Mutations in a nanobody directed at the KH-like domain of the GTPase Der

Target, the KH-like domain of Der from Parasynechococcus marenigrum: RRVSTSVVNEVLKEALSWRSPPTTRGGRQGRLYYGTQVASRPPSFTLFVNDPKLFGDTYRRYVERQIREGLGFDGTPVKLYWRGKQ

Starting nanobody (both chains are numbered sequentially): QVQLVESGGGLVQAGGSLRLSCAASGFTAPIYIMAWYRQAPGKEREWVAAIIAGNGRTKYADSVKGRFTISRDNAKNTVYLQMNSLKPEDTAVYYCYVLSDRAYWGQGTQVTVSA

All structures and binding effects described here were predicted by computation, not measured.

Design 1. The binder was modified through Y32E and I52R, and its predicted affinity fell sharply relative to the incumbent, the best design so far (here the starting nanobody). Tyr32 in CDR1 had rested against target Val7, Gly70 and Leu71, and Ile52 in CDR2 against target Trp18 and Glu69. The mutant could not be placed reliably, perhaps because charges had replaced side chains that covered largely nonpolar surface.

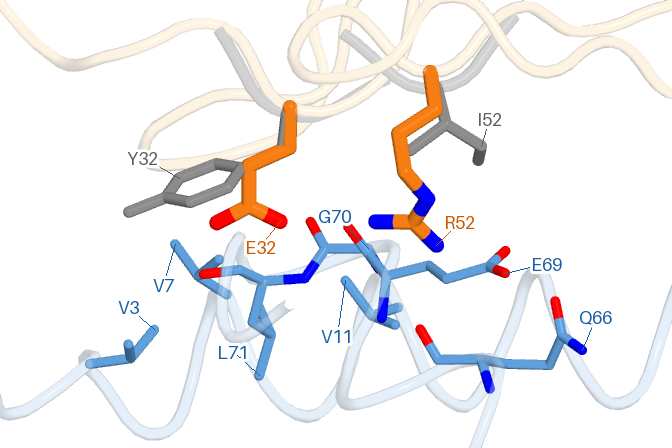
Y32E and I52R laid onto the incumbent's pose near target Val7, Glu69 and Leu71, with old side chains gray, new ones orange and target residues blue. Only one of the repeated predictions is pictured each time, with dashes for its possible hydrogen bonds; the text counts only contacts that most of the models share.

Design 2. The probable effect of Y32F and Y97N on binding was an impairment. Phe32 stayed against target Val7 and Leu71 but left Gly70. In CDR3, Asn97 only grazed target Glu14, against which Tyr97 had lain, and framework Tyr37 lost its hydrogen bond to that glutamate. Weaker coverage of Glu14 was a plausible cause, although the missing hydroxyl at position 32 may have contributed.

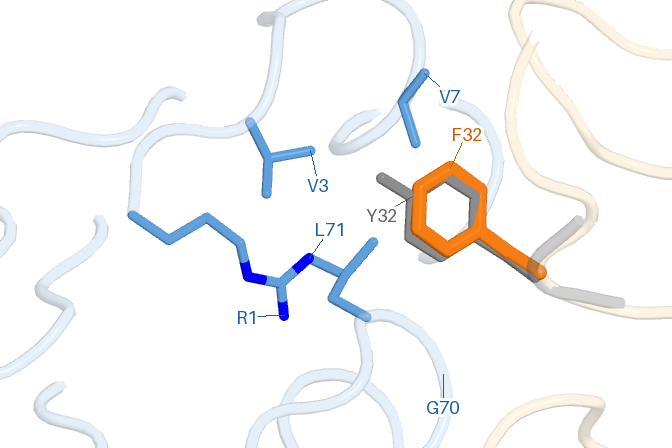
Y32F with target Val7, Gly70 and Leu71.

Design 3. The mutant carrying Y97I, L99G and D101G was predicted to be strongly affinity-reducing. In the incumbent, Tyr97 covered target Glu14, Leu99 lay against target Glu10 and Val11, and Asp101 skimmed target Ser6 and Val7. No dependable complex emerged. The mutations probably stripped away much of the CDR3 surface facing this helix, and the glycines may also have loosened the loop.

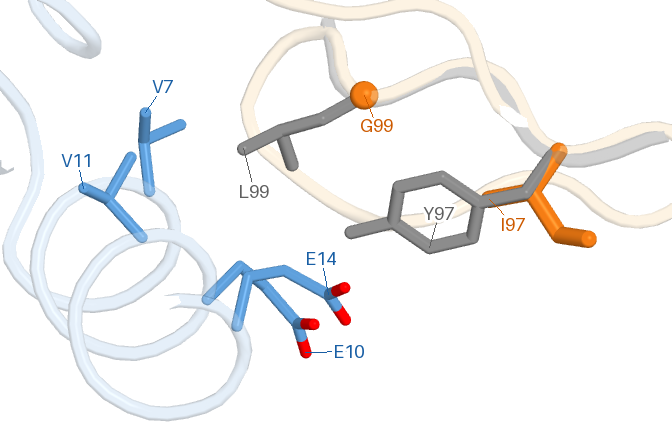
L99G and Y97I superimposed on the incumbent's pose, with target Glu10, Val11 and Glu14.

Design 4. With I52H and S100F, the binder's predicted affinity fell. His52 gave up the isoleucine's contacts with target Trp18 and Glu69 and hydrogen-bonded to target Glu14, while binder Tyr37 and Tyr97 lost their hold on that glutamate. Phe100, like the serine, only brushed target Val7. The new polar contact apparently did not repay those it displaced.

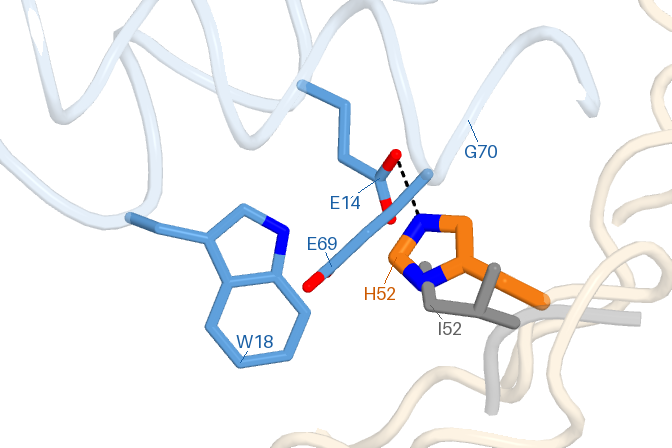
I52H with target Glu14, Trp18 and Glu69.

Design 5. N55Y and R57Y, both in CDR2, amounted to a probable impairment. Asn55 had hydrogen-bonded to Asp74 in a target loop; Tyr55 lay against that residue and bonded to its backbone. Arg57 had formed a salt bridge with target Glu69, though close to the like-charged target Arg65, whereas Tyr57 scarcely reached Glu69. Losing this polar contact without a replacement may have outweighed the relief from repulsion.

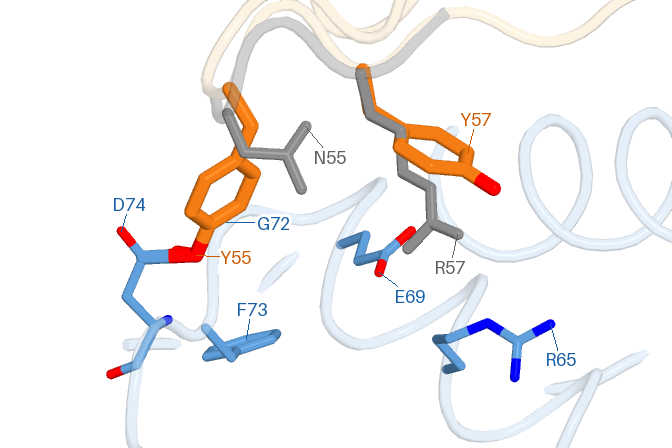
N55Y and R57Y with target Arg65, Glu69 and Asp74.

Design 6. The P30R and D101E mutant was classed as affinity-enhancing in the prediction and became the incumbent. Pro30 in CDR1 had made no consistent contact, and Arg30 sat near target Arg1, a pairing that would ordinarily repel. Glu101 remained marginal, skimming target Ser4 as well as Ser6 and Val7. These contacts did not explain the gain.

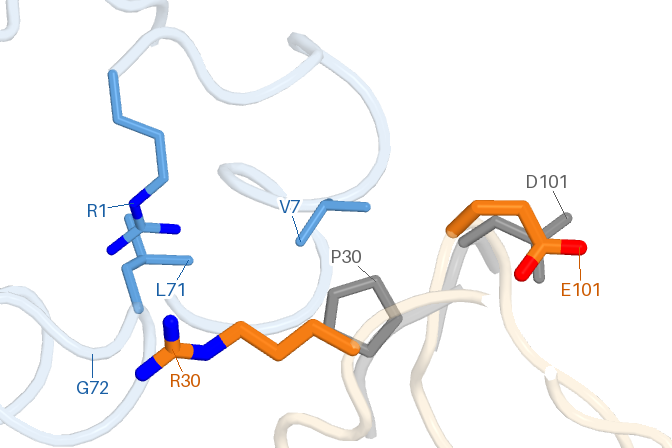
D101E and P30R with target Arg1, Val7 and Leu71.

Design 7. L99F and A103V were introduced into CDR3, and predicted affinity dropped steeply. In the incumbent, Leu99 lay against target Glu10, which Ala103 only just reached. The modelled binding mode became uncertain. A rigid phenyl ring may have fitted poorly where leucine met the helix, but its effect could not be separated from the valine's.

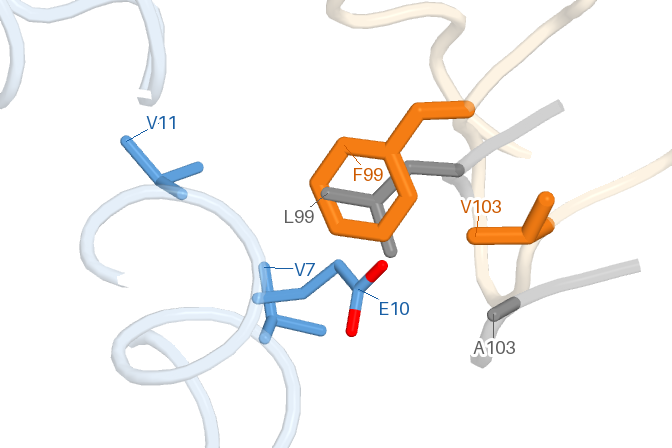
L99F and A103V with target Val7, Glu10 and Val11.

Design 8. For N55I and Y97G, the probable result was a large impairment. In this incumbent, Asn55 hydrogen-bonded to target Glu69 and Tyr97 to target Glu10. Ile55 lay against target Glu69 and Asp74 but could not bond to either carboxylate, and Gly97 made no lasting contact. Binder Ala50 also came away from target Trp18. Removing polar partners from the acidic surface probably accounted for part of the loss.

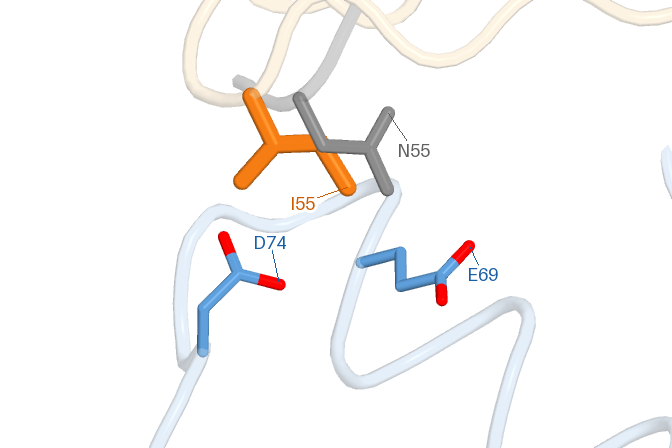
N55I with target Glu69 and Asp74.

Design 9. The mutant with A50G and E101I was predicted to be affinity-reducing. The methyl group of Ala50 in CDR2 had rested on target Trp18, whereas Gly50 merely grazed target Glu14, and binder Ile52 lost Trp18 as well. Ile101 stayed as peripheral as the glutamate. Binder Arg57 and Leu99 gained contact with target Glu69 and Val7, respectively, but this apparently did not offset the thinner cover on the tryptophan.

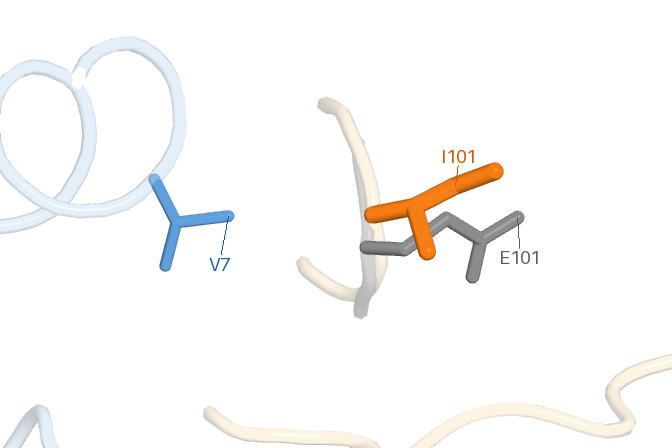
E101I with target Val7.

Design 10. The binder was altered through G54A, R57N and A103I, and its predicted affinity rose, making this the incumbent. Asn57 replaced the salt bridge to target Glu69 with a hydrogen bond and removed the positive charge near target Arg65. Ile103 settled against target Glu10, which alanine had hardly reached, while Ala54 only skimmed target Glu69 and Gly72. Binder Ile33 gained contact with target Trp18, and Tyr97 lost its bond to Glu10. Reduced repulsion and fuller packing were both plausible contributors.

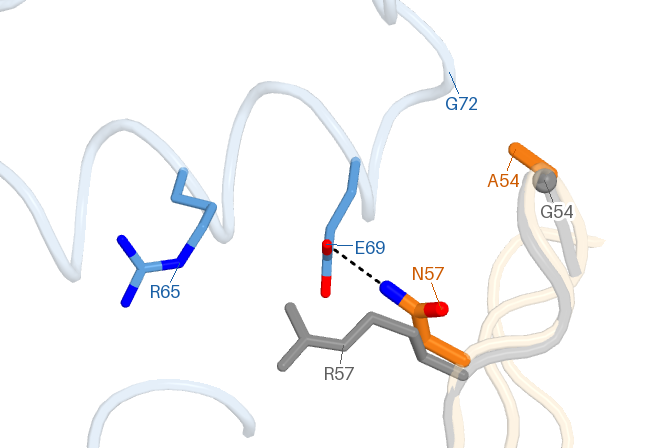
R57N and G54A with target Arg65, Glu69 and Gly72.

Design 11. I33V and N55S produced a probable large impairment. Ile33 in CDR1 had spanned target Glu14 and Trp18; valine, one carbon shorter, held neither, and binder Ala50 also lost Trp18. Ser55 preserved the hydrogen bond to target Glu69. The contacts therefore pointed toward disrupted packing around the tryptophan, although I33V was not examined alone.

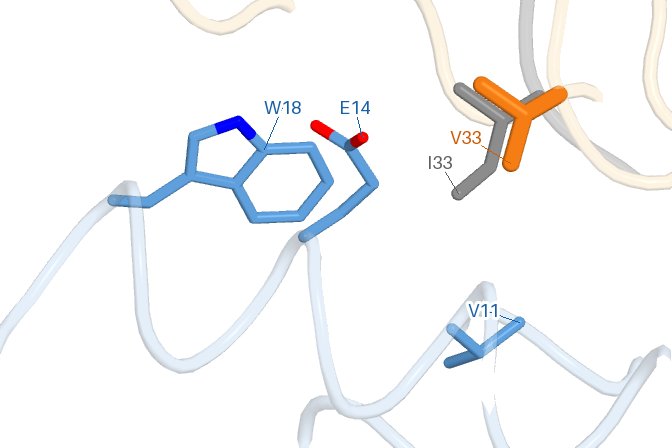
I33V with target Val11, Glu14 and Trp18.

Design 12. The Y32D and Y97W mutant was classed as strongly affinity-reducing in the prediction. Tyr32 had covered target Val7 and Leu71, while Tyr97 now lay against target Glu14 and hydrogen-bonded to it. No trustworthy pose was obtained. As in design 1, an acid at position 32 seemed ill suited to the nonpolar patch, but the tryptophan's role remained open.

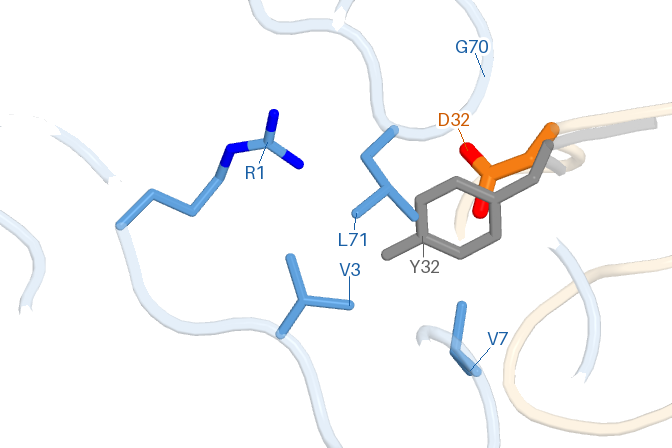
Y32D overlaid on the incumbent's pose, with target Val7, Gly70 and Leu71.

Design 13. When R30Y and N55H were introduced, predicted affinity fell markedly. Tyr30 only brushed target Gly72, in place of the arginine's approach to target Arg1. His55 lay against target Glu69 and Asp74 and bonded to the latter, but the hydrogen bonds to Glu69 from binder positions 55 and 57 disappeared. As in designs 5 and 8, a bulkier residue at 55 accompanied a loss, possibly by disturbing polar contacts with Glu69.

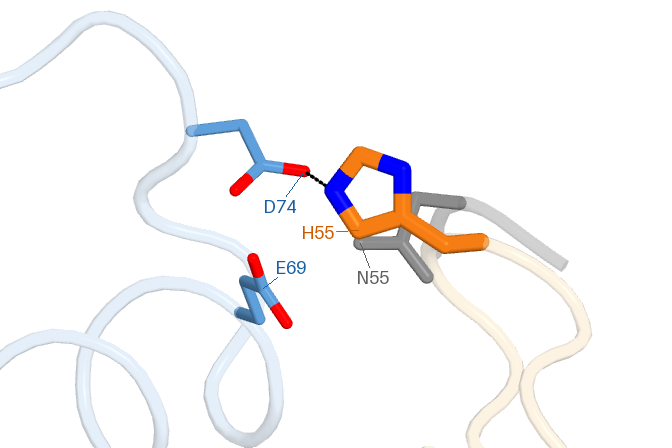
N55H with target Glu69 and Asp74.

Design 14. N57S and S100A probably left binding about the same, and the incumbent was retained. Ser57 barely reached target Glu69, to which Asn57 had hydrogen-bonded, and Ala100 grazed target Val7 much as serine had. The bond from position 57 thus appeared dispensable in this background.

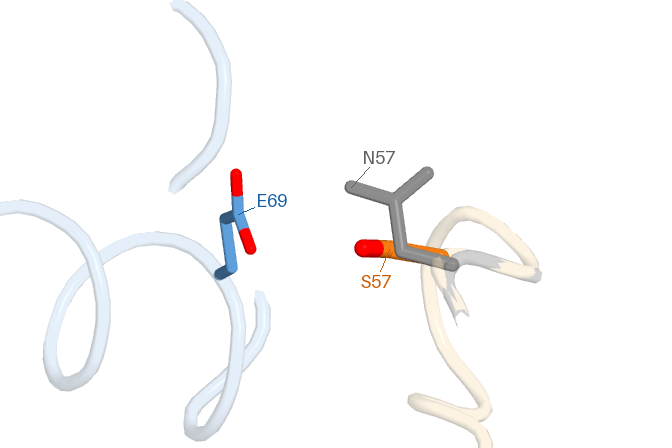
N57S with target Glu69.

Design 15. The mutant bearing S100V and E101L was predicted to be strongly affinity-reducing. Ser100 had made only glancing contact with target Val7, and Glu101 with target Ser6 and Val7, yet the mutant had no well-defined placement. Such light contacts did not explain the loss; the hydrophobic pair may have changed the shape of CDR3.

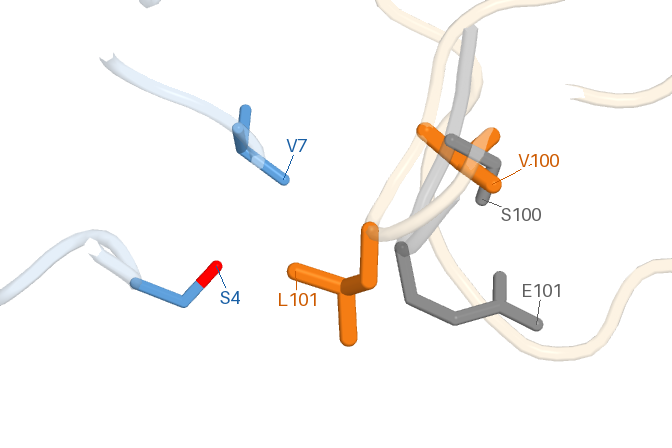
E101L and S100V laid onto the incumbent's pose, with target Ser4 and Val7.

Design 16. The binder was modified through L99R and S100I, and its predicted affinity declined steeply. Leu99 had rested against target Glu10, with Ser100 at the fringe of target Val7. Although arginine could in principle pair with the glutamate, no reliable complex was modelled. Loss of the leucine's fit was one possible cause; another was the β-branched residue at 100, a feature shared with design 15.

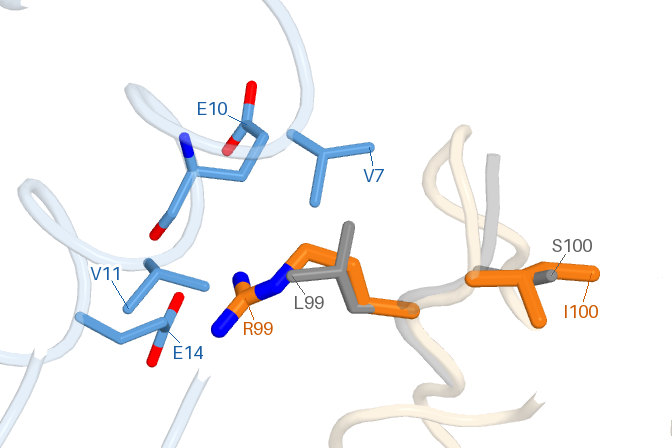
L99R and S100I superimposed on the incumbent's pose, with target Val7, Glu10 and Val11.

Design 17. I52L and Y97W gave a probable improvement, and both passed into the new incumbent. Leu52 kept the isoleucine's contacts with target Trp18 and Glu69. Trp97 lay against target Glu14 without the tyrosine's hydrogen bond. A broader ring or a better-fitting aliphatic side chain may have helped, but neither was isolated. The tolerance of Trp97 here suggested that Y32D had been the main liability in design 12.

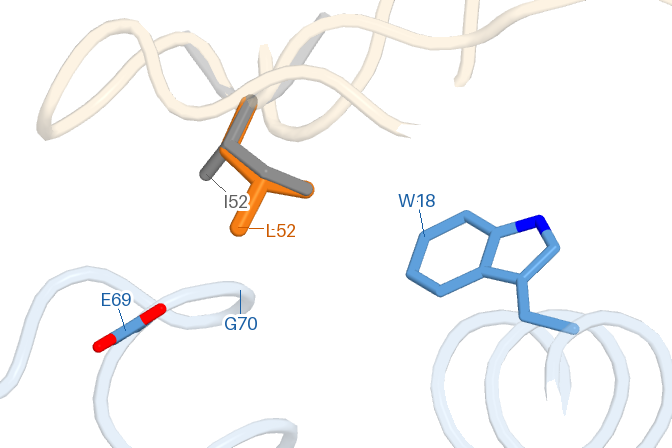
I52L with target Trp18, Glu69 and Gly70.

Design 18. The W97Y, R102S and I103S mutant was classed as strongly affinity-reducing in the prediction. Tyr97 did not take over the tryptophan's contact with target Glu14 and only grazed target Glu10. Ser103 also scarcely reached Glu10, which Ile103 had covered. Neither arginine nor serine at 102 engaged the target consistently. Since earlier incumbents had accommodated Tyr97, the loss probably reflected more than that reversion, including the thinner packing at 103.

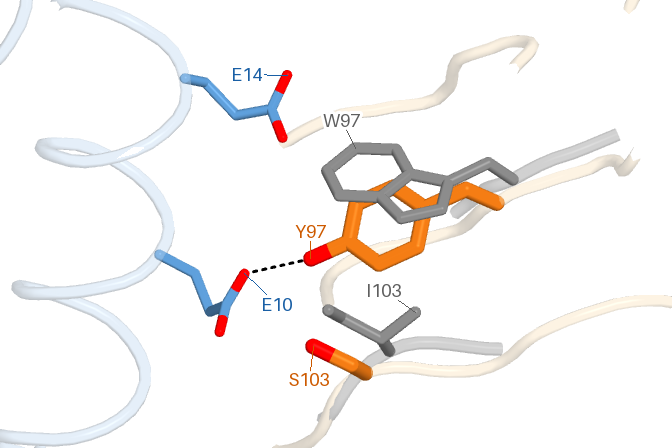
W97Y and I103S with target Glu10 and Glu14.

The best design overall was design 17, which carried P30R, I52L, G54A, R57N, Y97W, D101E and A103I. It had a confidently modelled interface and was predicted to bind far better than the starting nanobody.

Final sequence: QVQLVESGGGLVQAGGSLRLSCAASGFTARIYIMAWYRQAPGKEREWVAAILAANGNTKYADSVKGRFTISRDNAKNTVYLQMNSLKPEDTAVYYCWVLSERIYWGQGTQVTVSA

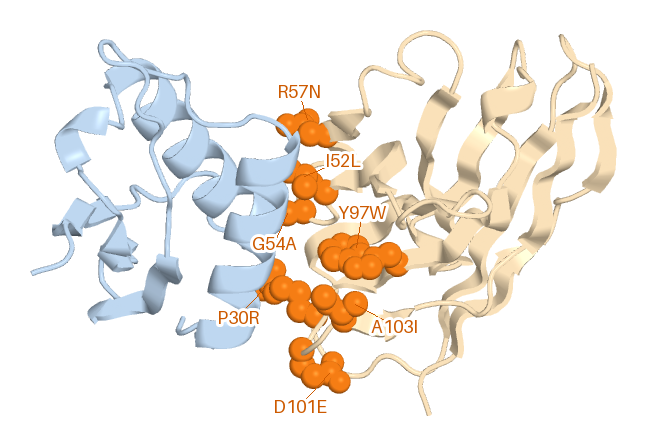
The final complex, with the target pale blue, the binder pale orange and side chains that differ from the start shown as orange spheres.

The predictions favored close coverage of the target's helices, although mutations were always combined and individual preferences remained inferences. Target Trp18 was enclosed by binder Ile33, Trp47, Ala50, Leu52 and Lys59, the last also bonding to target Gln66; aliphatic side chains suited 33, 50 and 52. Target Val7 and Leu71 were best served by Tyr32. Along the acidic helix face, the predictions favored a large aromatic at 97 and the Tyr37 hydrogen bond at target Glu14, with Leu99 and Ile103 against target Glu10. Near target Glu69, they favored Asn55 and a small, neutral polar residue at 57. Arg30 and Glu101 accompanied a gain without an evident contact to explain it.

The predictions disfavored designs with an acid at 32, a shorter side chain at 33 or 50, histidine or arginine at 52, or a bulkier residue at 55. In CDR3, they argued against a nonaromatic residue at 97, replacement of Leu99, large or β-branched hydrophobic residues at 100 and 101, and shrinking Ile103 to serine.